Interviewer: How does a nanobody grip a surface where greasy leucines sit among charged side chains and strand backbone? That is the problem posed by this DUF4131 domain-containing protein from Thermodesulfobacteriales.

The target sequence is: MKKLSLSILFLVLAAGAFWYMKHHGHKAYTVEEVLSQASALNGQRVCVRGTVRKPFSALVAGYFRLEGASGTSLHVITNGAVPQPETKTTVCGTFREAYRLGALSLPVIIVP

The starting nanobody is: EVQLVESGGGLVQAGGSLRLSCVASGITFPILYGAWYRQPPGNERDWVATIWPSSTDYADSVKGRFTVSRDNAKNTLYLQMNSLEPEDTATYYCWDYGRDIWGQGTLVTVSS

Designer: It needs to cover the hydrophobic patches while finding partners for the polar groups it buries. Every structure and effect here comes from a prediction, with no experiment to confirm it. Numbering runs sequentially along each chain, without an antibody scheme.

At the start, the binder's CDR1 lies against a target helix around L35, while CDR2 and CDR3 meet strands and loops. Each mutant is compared with the baseline, the best design so far.

Interviewer: What does G98N do in the binder's CDR3?

Designer: It comes out ahead in the prediction and becomes the baseline. Glycine already makes backbone hydrogen bonds to the target's R65 and S73. Asparagine keeps them and adds one from its side chain to the S73 backbone, which probably helps anchor the loop.

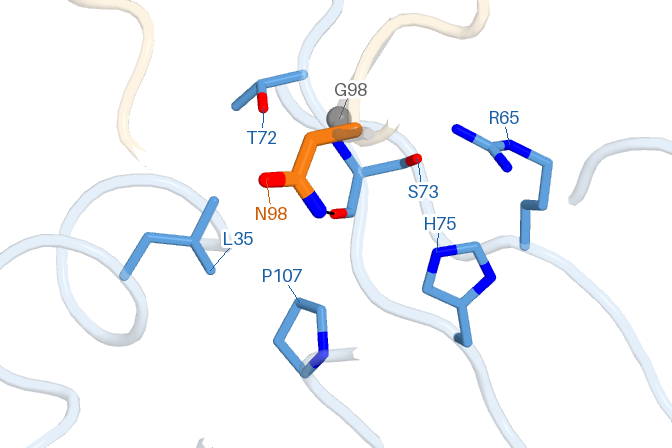
G98N near target R65 and S73, with the old side chain gray, the new one orange and target residues blue. The close-ups each come from a single predicted structure, whose polar contacts are dashed; the text goes by what most predictions agree on, which may be fewer bonds.

Interviewer: And T28S, in CDR1?

Designer: That mutant is predicted to bind far worse, and no reliable complex emerges. The threonine only grazes the target's S70, so contacts do not explain why losing a methyl group costs so much.

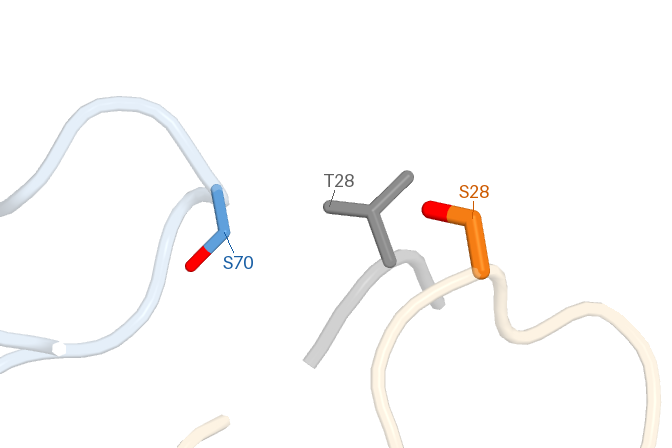
T28S beside target S70.

Interviewer: What about F29Y, next door?

Designer: It falls far behind in the prediction, with no trustworthy placement. The binder's F29 rests against the target's E32, L35, S70 and T72. An added hydroxyl may lack room or a partner there.

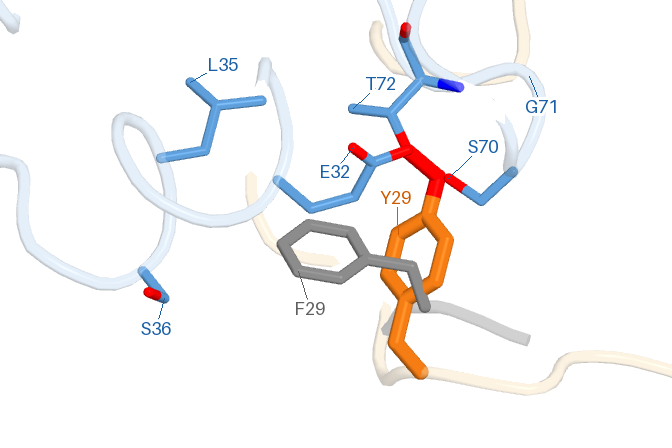
F29Y among target E32, L35, S70 and T72.

Interviewer: And F29V?

Designer: Predicted binding is again far worse, and the docking is uncertain. Valine is hydrophobic but probably too short to span from the target's helix to T72, as the phenyl ring does.

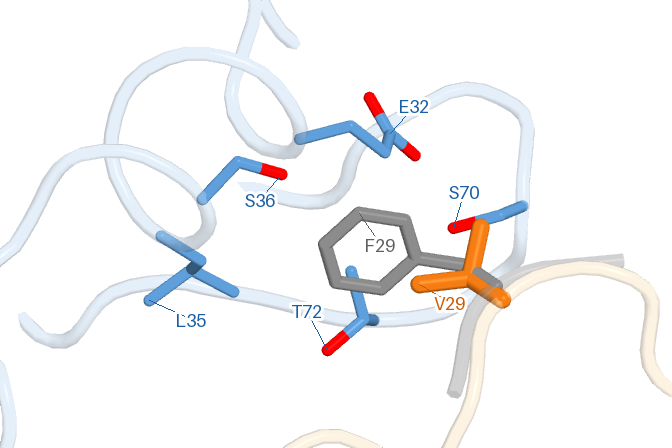
F29V laid onto the baseline pose, near target E32, L35 and T72.

Interviewer: How does A35K/W52F/N98K fare?

Designer: It comes out far behind, without a dependable predicted arrangement. In the baseline, the binder's A35 brushes target L104, W52 leans on target E97, A98 and S105, and N98 bonds to target R65 and S73. Lysine could crowd the leucine or repel the arginine, but no single swap can be blamed.

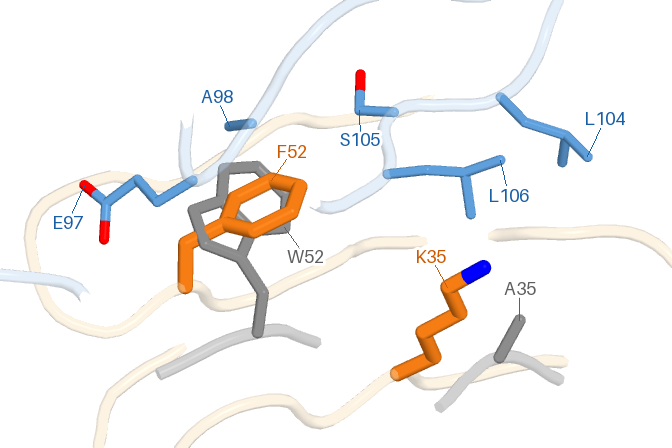
W52F and A35K near target E97, A98, L104 and S105.

Interviewer: What happens with W52S/D57E/N98Q?

Designer: This mutant is predicted to bind better, and all three swaps enter the baseline. In CDR2, serine gives up most of the tryptophan's contacts, just skimming target S105, and glutamate keeps the aspartate's salt bridge to target R100. Glutamine retains the asparagine's bonds, adds one to target H75 and touches target P107.

Nearby, the binder's T50 gains a hydrogen bond to the target's A103 backbone and contact with L104, while binder Y33 trades packing against target L35 and E97 for S105. This mutant alone cannot show which swap deserves credit.

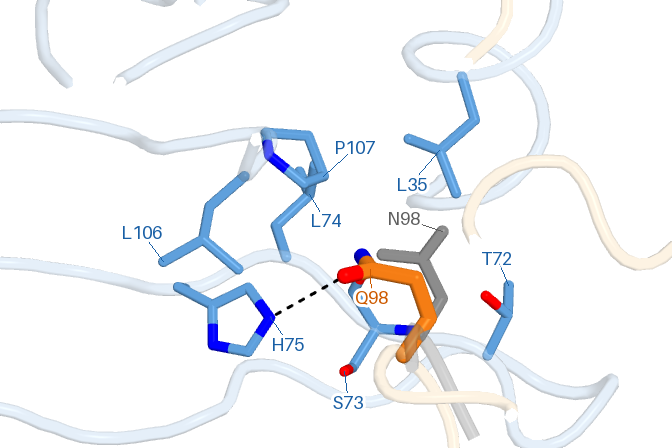
N98Q near target S73, H75 and P107.

Interviewer: What if E57D undoes one of those?

Designer: The prediction is about level, so the baseline keeps glutamate. The shorter aspartate loses the salt bridge and scarcely reaches target R100, suggesting that this pairing contributes little.

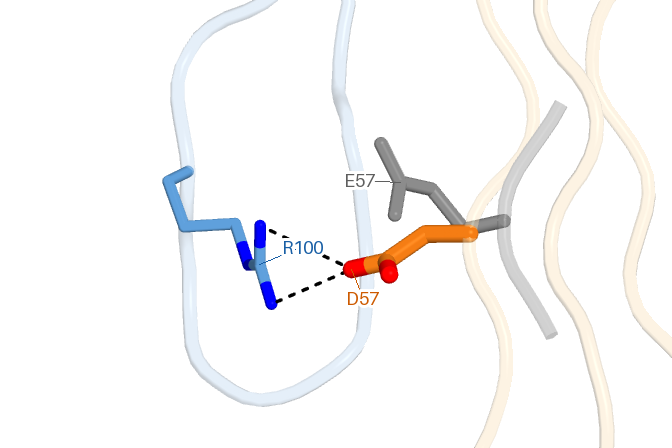
E57D beside target R100.

Interviewer: What about Y33F in CDR1?

Designer: It comes out behind in the prediction. Tyrosine hydrogen bonds to the target's E97 backbone and lies against S105 and P107. Phenylalanine keeps only the proline contact, so the hydroxyl seems to help hold the ring in place.

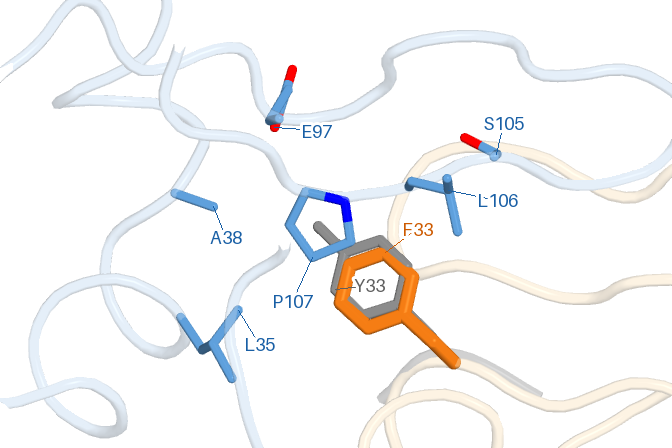
Y33F near target E97, S105 and P107.

Interviewer: And W95F, at the base of CDR3?

Designer: Worse binding is predicted. Tryptophan covers target L104, whereas the smaller ring finds no consistent partner. The binder's T50 also loses its hold on target A103 and L104. Some contacts with target L35 and E97 return, apparently without compensating.

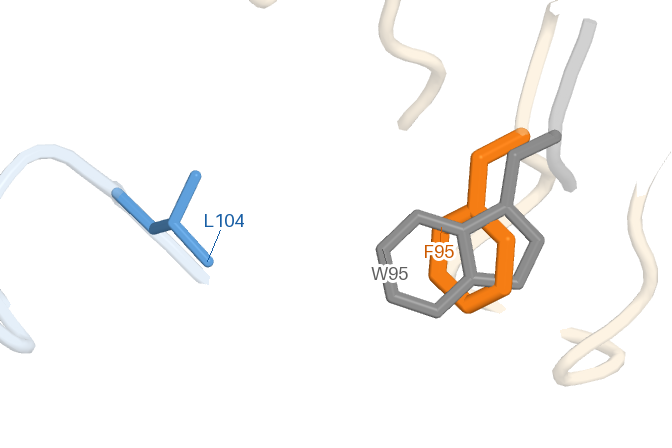
W95F beside target L104.

Interviewer: What does Y33G do?

Designer: It lands far behind in the prediction. Glycine keeps none of the tyrosine's contacts, and the binder's Y97 loses touch with target S105 too. Since phenylalanine costs less, the ring itself probably matters alongside the hydroxyl.

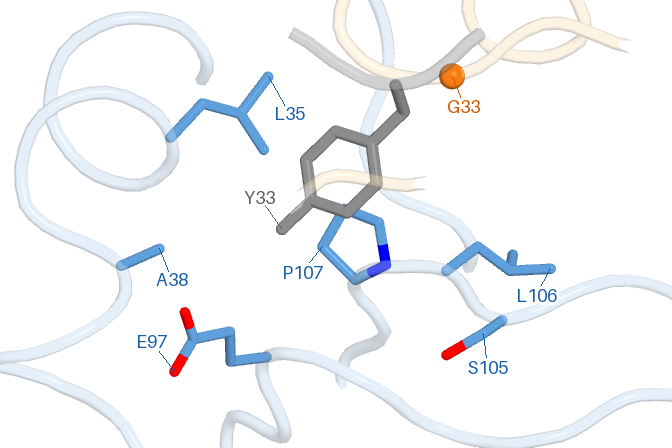
Y33G near target E97, S105 and P107.

Interviewer: How about Q98N, back to asparagine?

Designer: It is predicted to bind better and becomes the baseline. Asparagine lacks the glutamine's side-chain bond to the target's S73 backbone, but keeps its backbone bonds and its contacts with target H75 and P107. The binder's Y97 gains a backbone hydrogen bond to H75, so the shorter amide may seat the loop better.

With glutamine dispensable and position 57 nearly indifferent, W52S is the likeliest source of the earlier gain, though that is an inference.

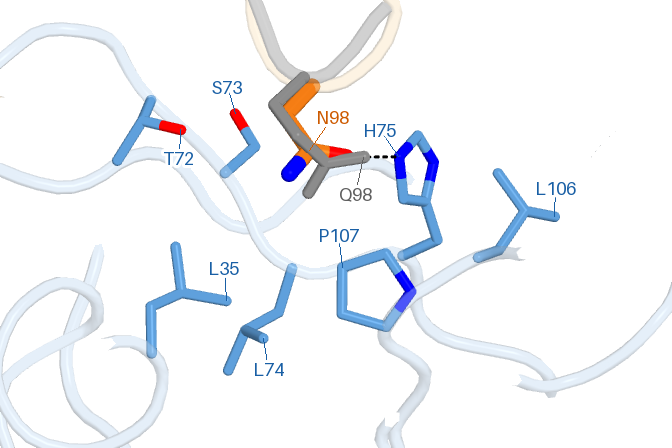
Q98N near target S73, H75 and P107.

Interviewer: What about D100Q, further along CDR3?

Designer: The mutant comes out far behind, and the model cannot place it reliably. The binder's D100 forms a salt bridge with target K54, which a neutral glutamine cannot supply.

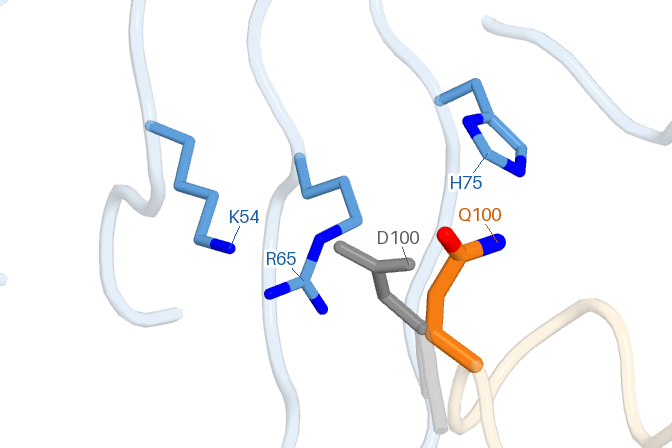
D100Q near target K54, R65 and H75.

Interviewer: And D100N?

Designer: That is predicted to bind worse, though less drastically. Asparagine has nearly the aspartate's shape yet holds no lasting contact, and binder N98 loses its backbone bond to target R65. A new bond from binder R99 to the target's S70 backbone does not offset this. Both swaps point to the negative charge, with glutamine's length perhaps an added penalty.

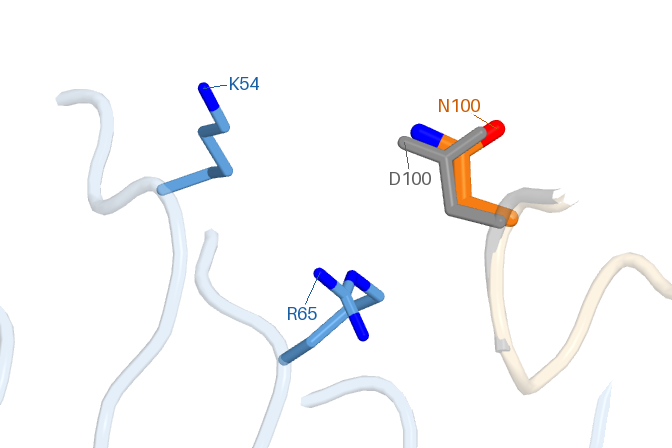
D100N near target K54 and R65.

Interviewer: What happens with Y97E in CDR3?

Designer: The prediction puts it behind. Tyrosine lies along the target's L104, S105 and L106 and bonds to the S105 backbone. Glutamate gains a salt bridge to target R65 and still touches H75 and L106, but abandons L104 and S105. The binder's T50 loses its contacts, and N98 its bond to target H75. The new charge pair seems a poor exchange for the ring's coverage.

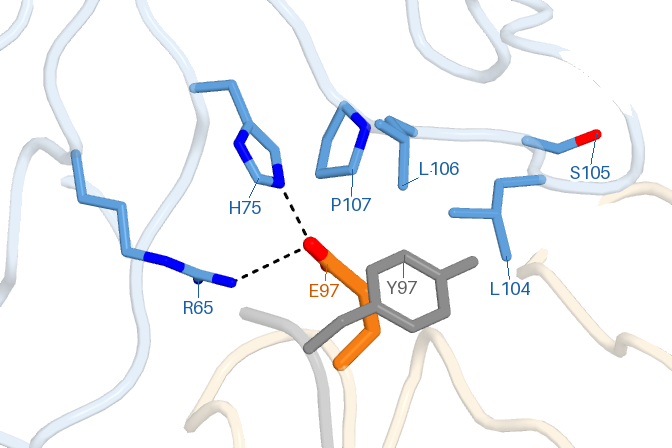
Y97E among target R65, H75, L104, S105 and L106.

Interviewer: And Y33N/N98E/R99Q together?

Designer: Far worse binding is predicted, with no credible docking. The swaps remove the binder's ring beside target P107, put a charge where its amide bonds to target H75, and replace the arginine lying over target G71 and T72. Losing the ring is already costly in Y33G, but these effects cannot be separated.

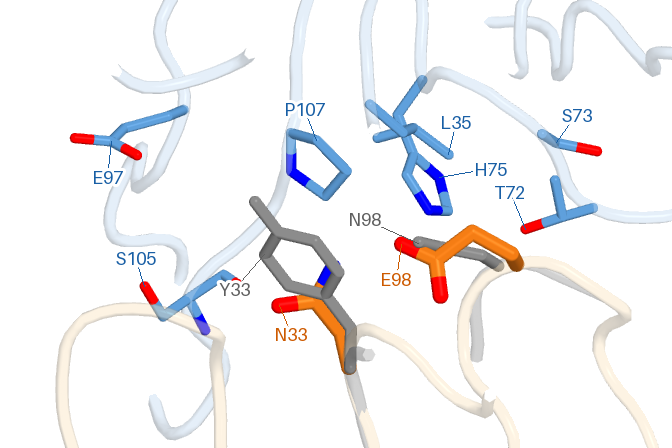
N98E and Y33N laid onto the baseline pose, near target S73, H75, E97 and P107.

Interviewer: What does F29T give?

Designer: It trails far behind in the prediction, and its position on the target is unresolved. Small, polar threonine presumably cannot replace the ring against target E32, L35 and T72. Together with tyrosine and valine, this suggests a need for phenylalanine's particular size and nonpolar edge.

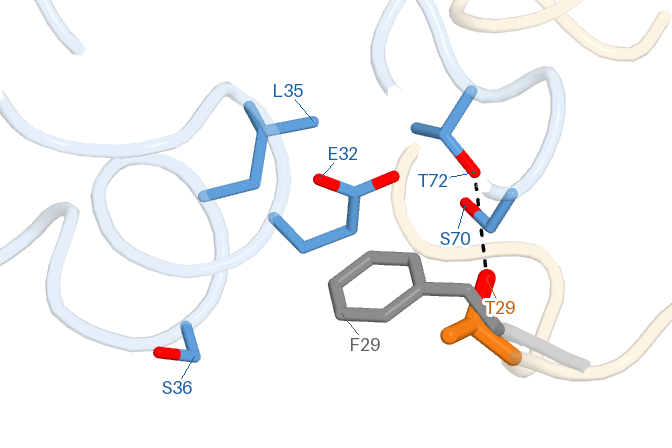
F29T near target E32, L35 and T72.

Interviewer: How does R99W fare in CDR3?

Designer: It is predicted to bind far worse, with no convincing complex. The arginine lies across target G71 and T72 without a salt bridge. A bulky, rigid indole may not fit that stretch.

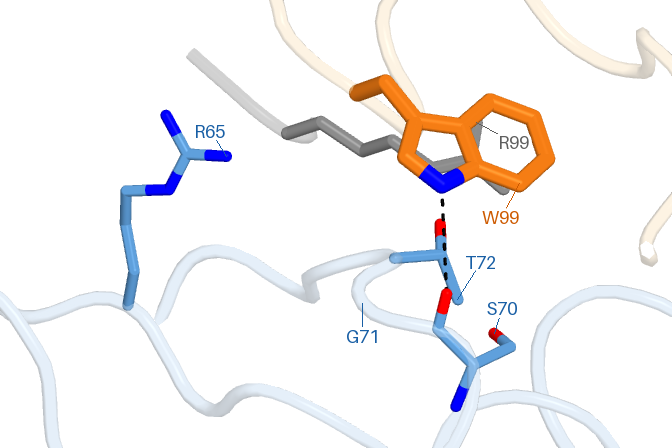
R99W near target G71 and T72.

Interviewer: And R99I?

Designer: This too comes out far behind, lacking a reliable predicted pose. Two different hydrophobic replacements fare badly, so the arginine's flexibility or charge may matter, though its contacts with target G71 and T72 do not reveal which.

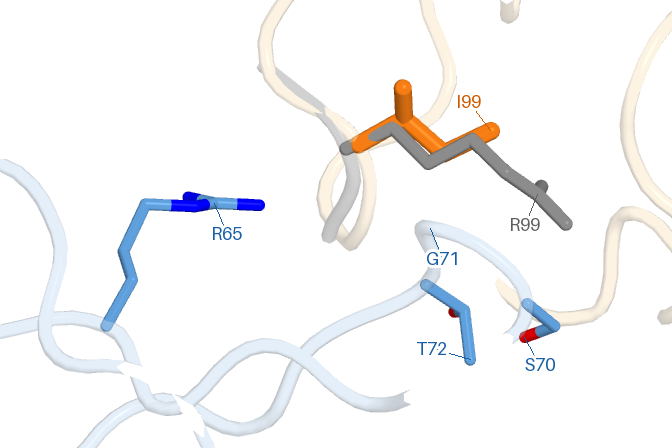
R99I near target G71 and T72.

Interviewer: Which design is best overall?

Designer: The one carrying W52S/D57E/G98N. It is predicted to bind far better than the start, with a confidently modelled interface.

Its sequence is: EVQLVESGGGLVQAGGSLRLSCVASGITFPILYGAWYRQPPGNERDWVATISPSSTEYADSVKGRFTVSRDNAKNTLYLQMNSLEPEDTATYYCWDYNRDIWGQGTLVTVSS

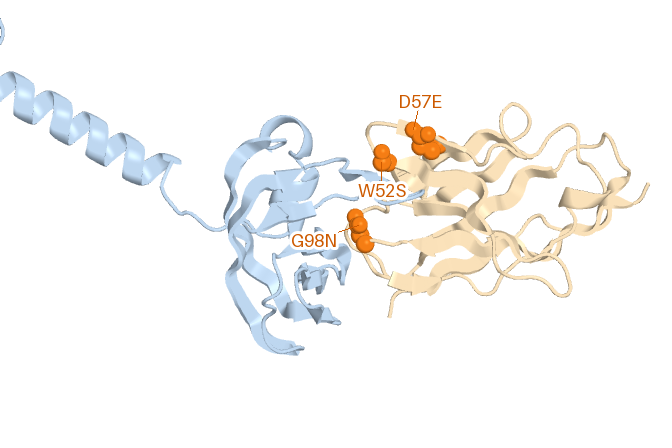
The final complex, with the target pale blue, the binder pale orange and side chains that differ from the start as orange spheres.

Interviewer: So what does this target want from a binder?

Designer: The predictions favor a set of well-fitted aromatics on the binder: F29 against the target's L35 and T72, Y33 against P107 with its hydroxyl reaching the E97 backbone, W95 over L104, and Y97 along L104 to L106.

They also favor a CDR3 backbone bonded to target R65, S73 and H75, with a short amide at binder position 98, arginine at 99, and aspartate at 100 facing target K54. In CDR2, a small serine at 52 appears to suit, and either acid serves at 57.

The swaps to avoid, on these predictions, are those that shrink the aromatics, add a hydroxyl at binder position 29 or remove it at 33, neutralize D100, make R99 hydrophobic or trim T28 to serine. A new salt bridge is unlikely to pay if it costs the packing of a ring.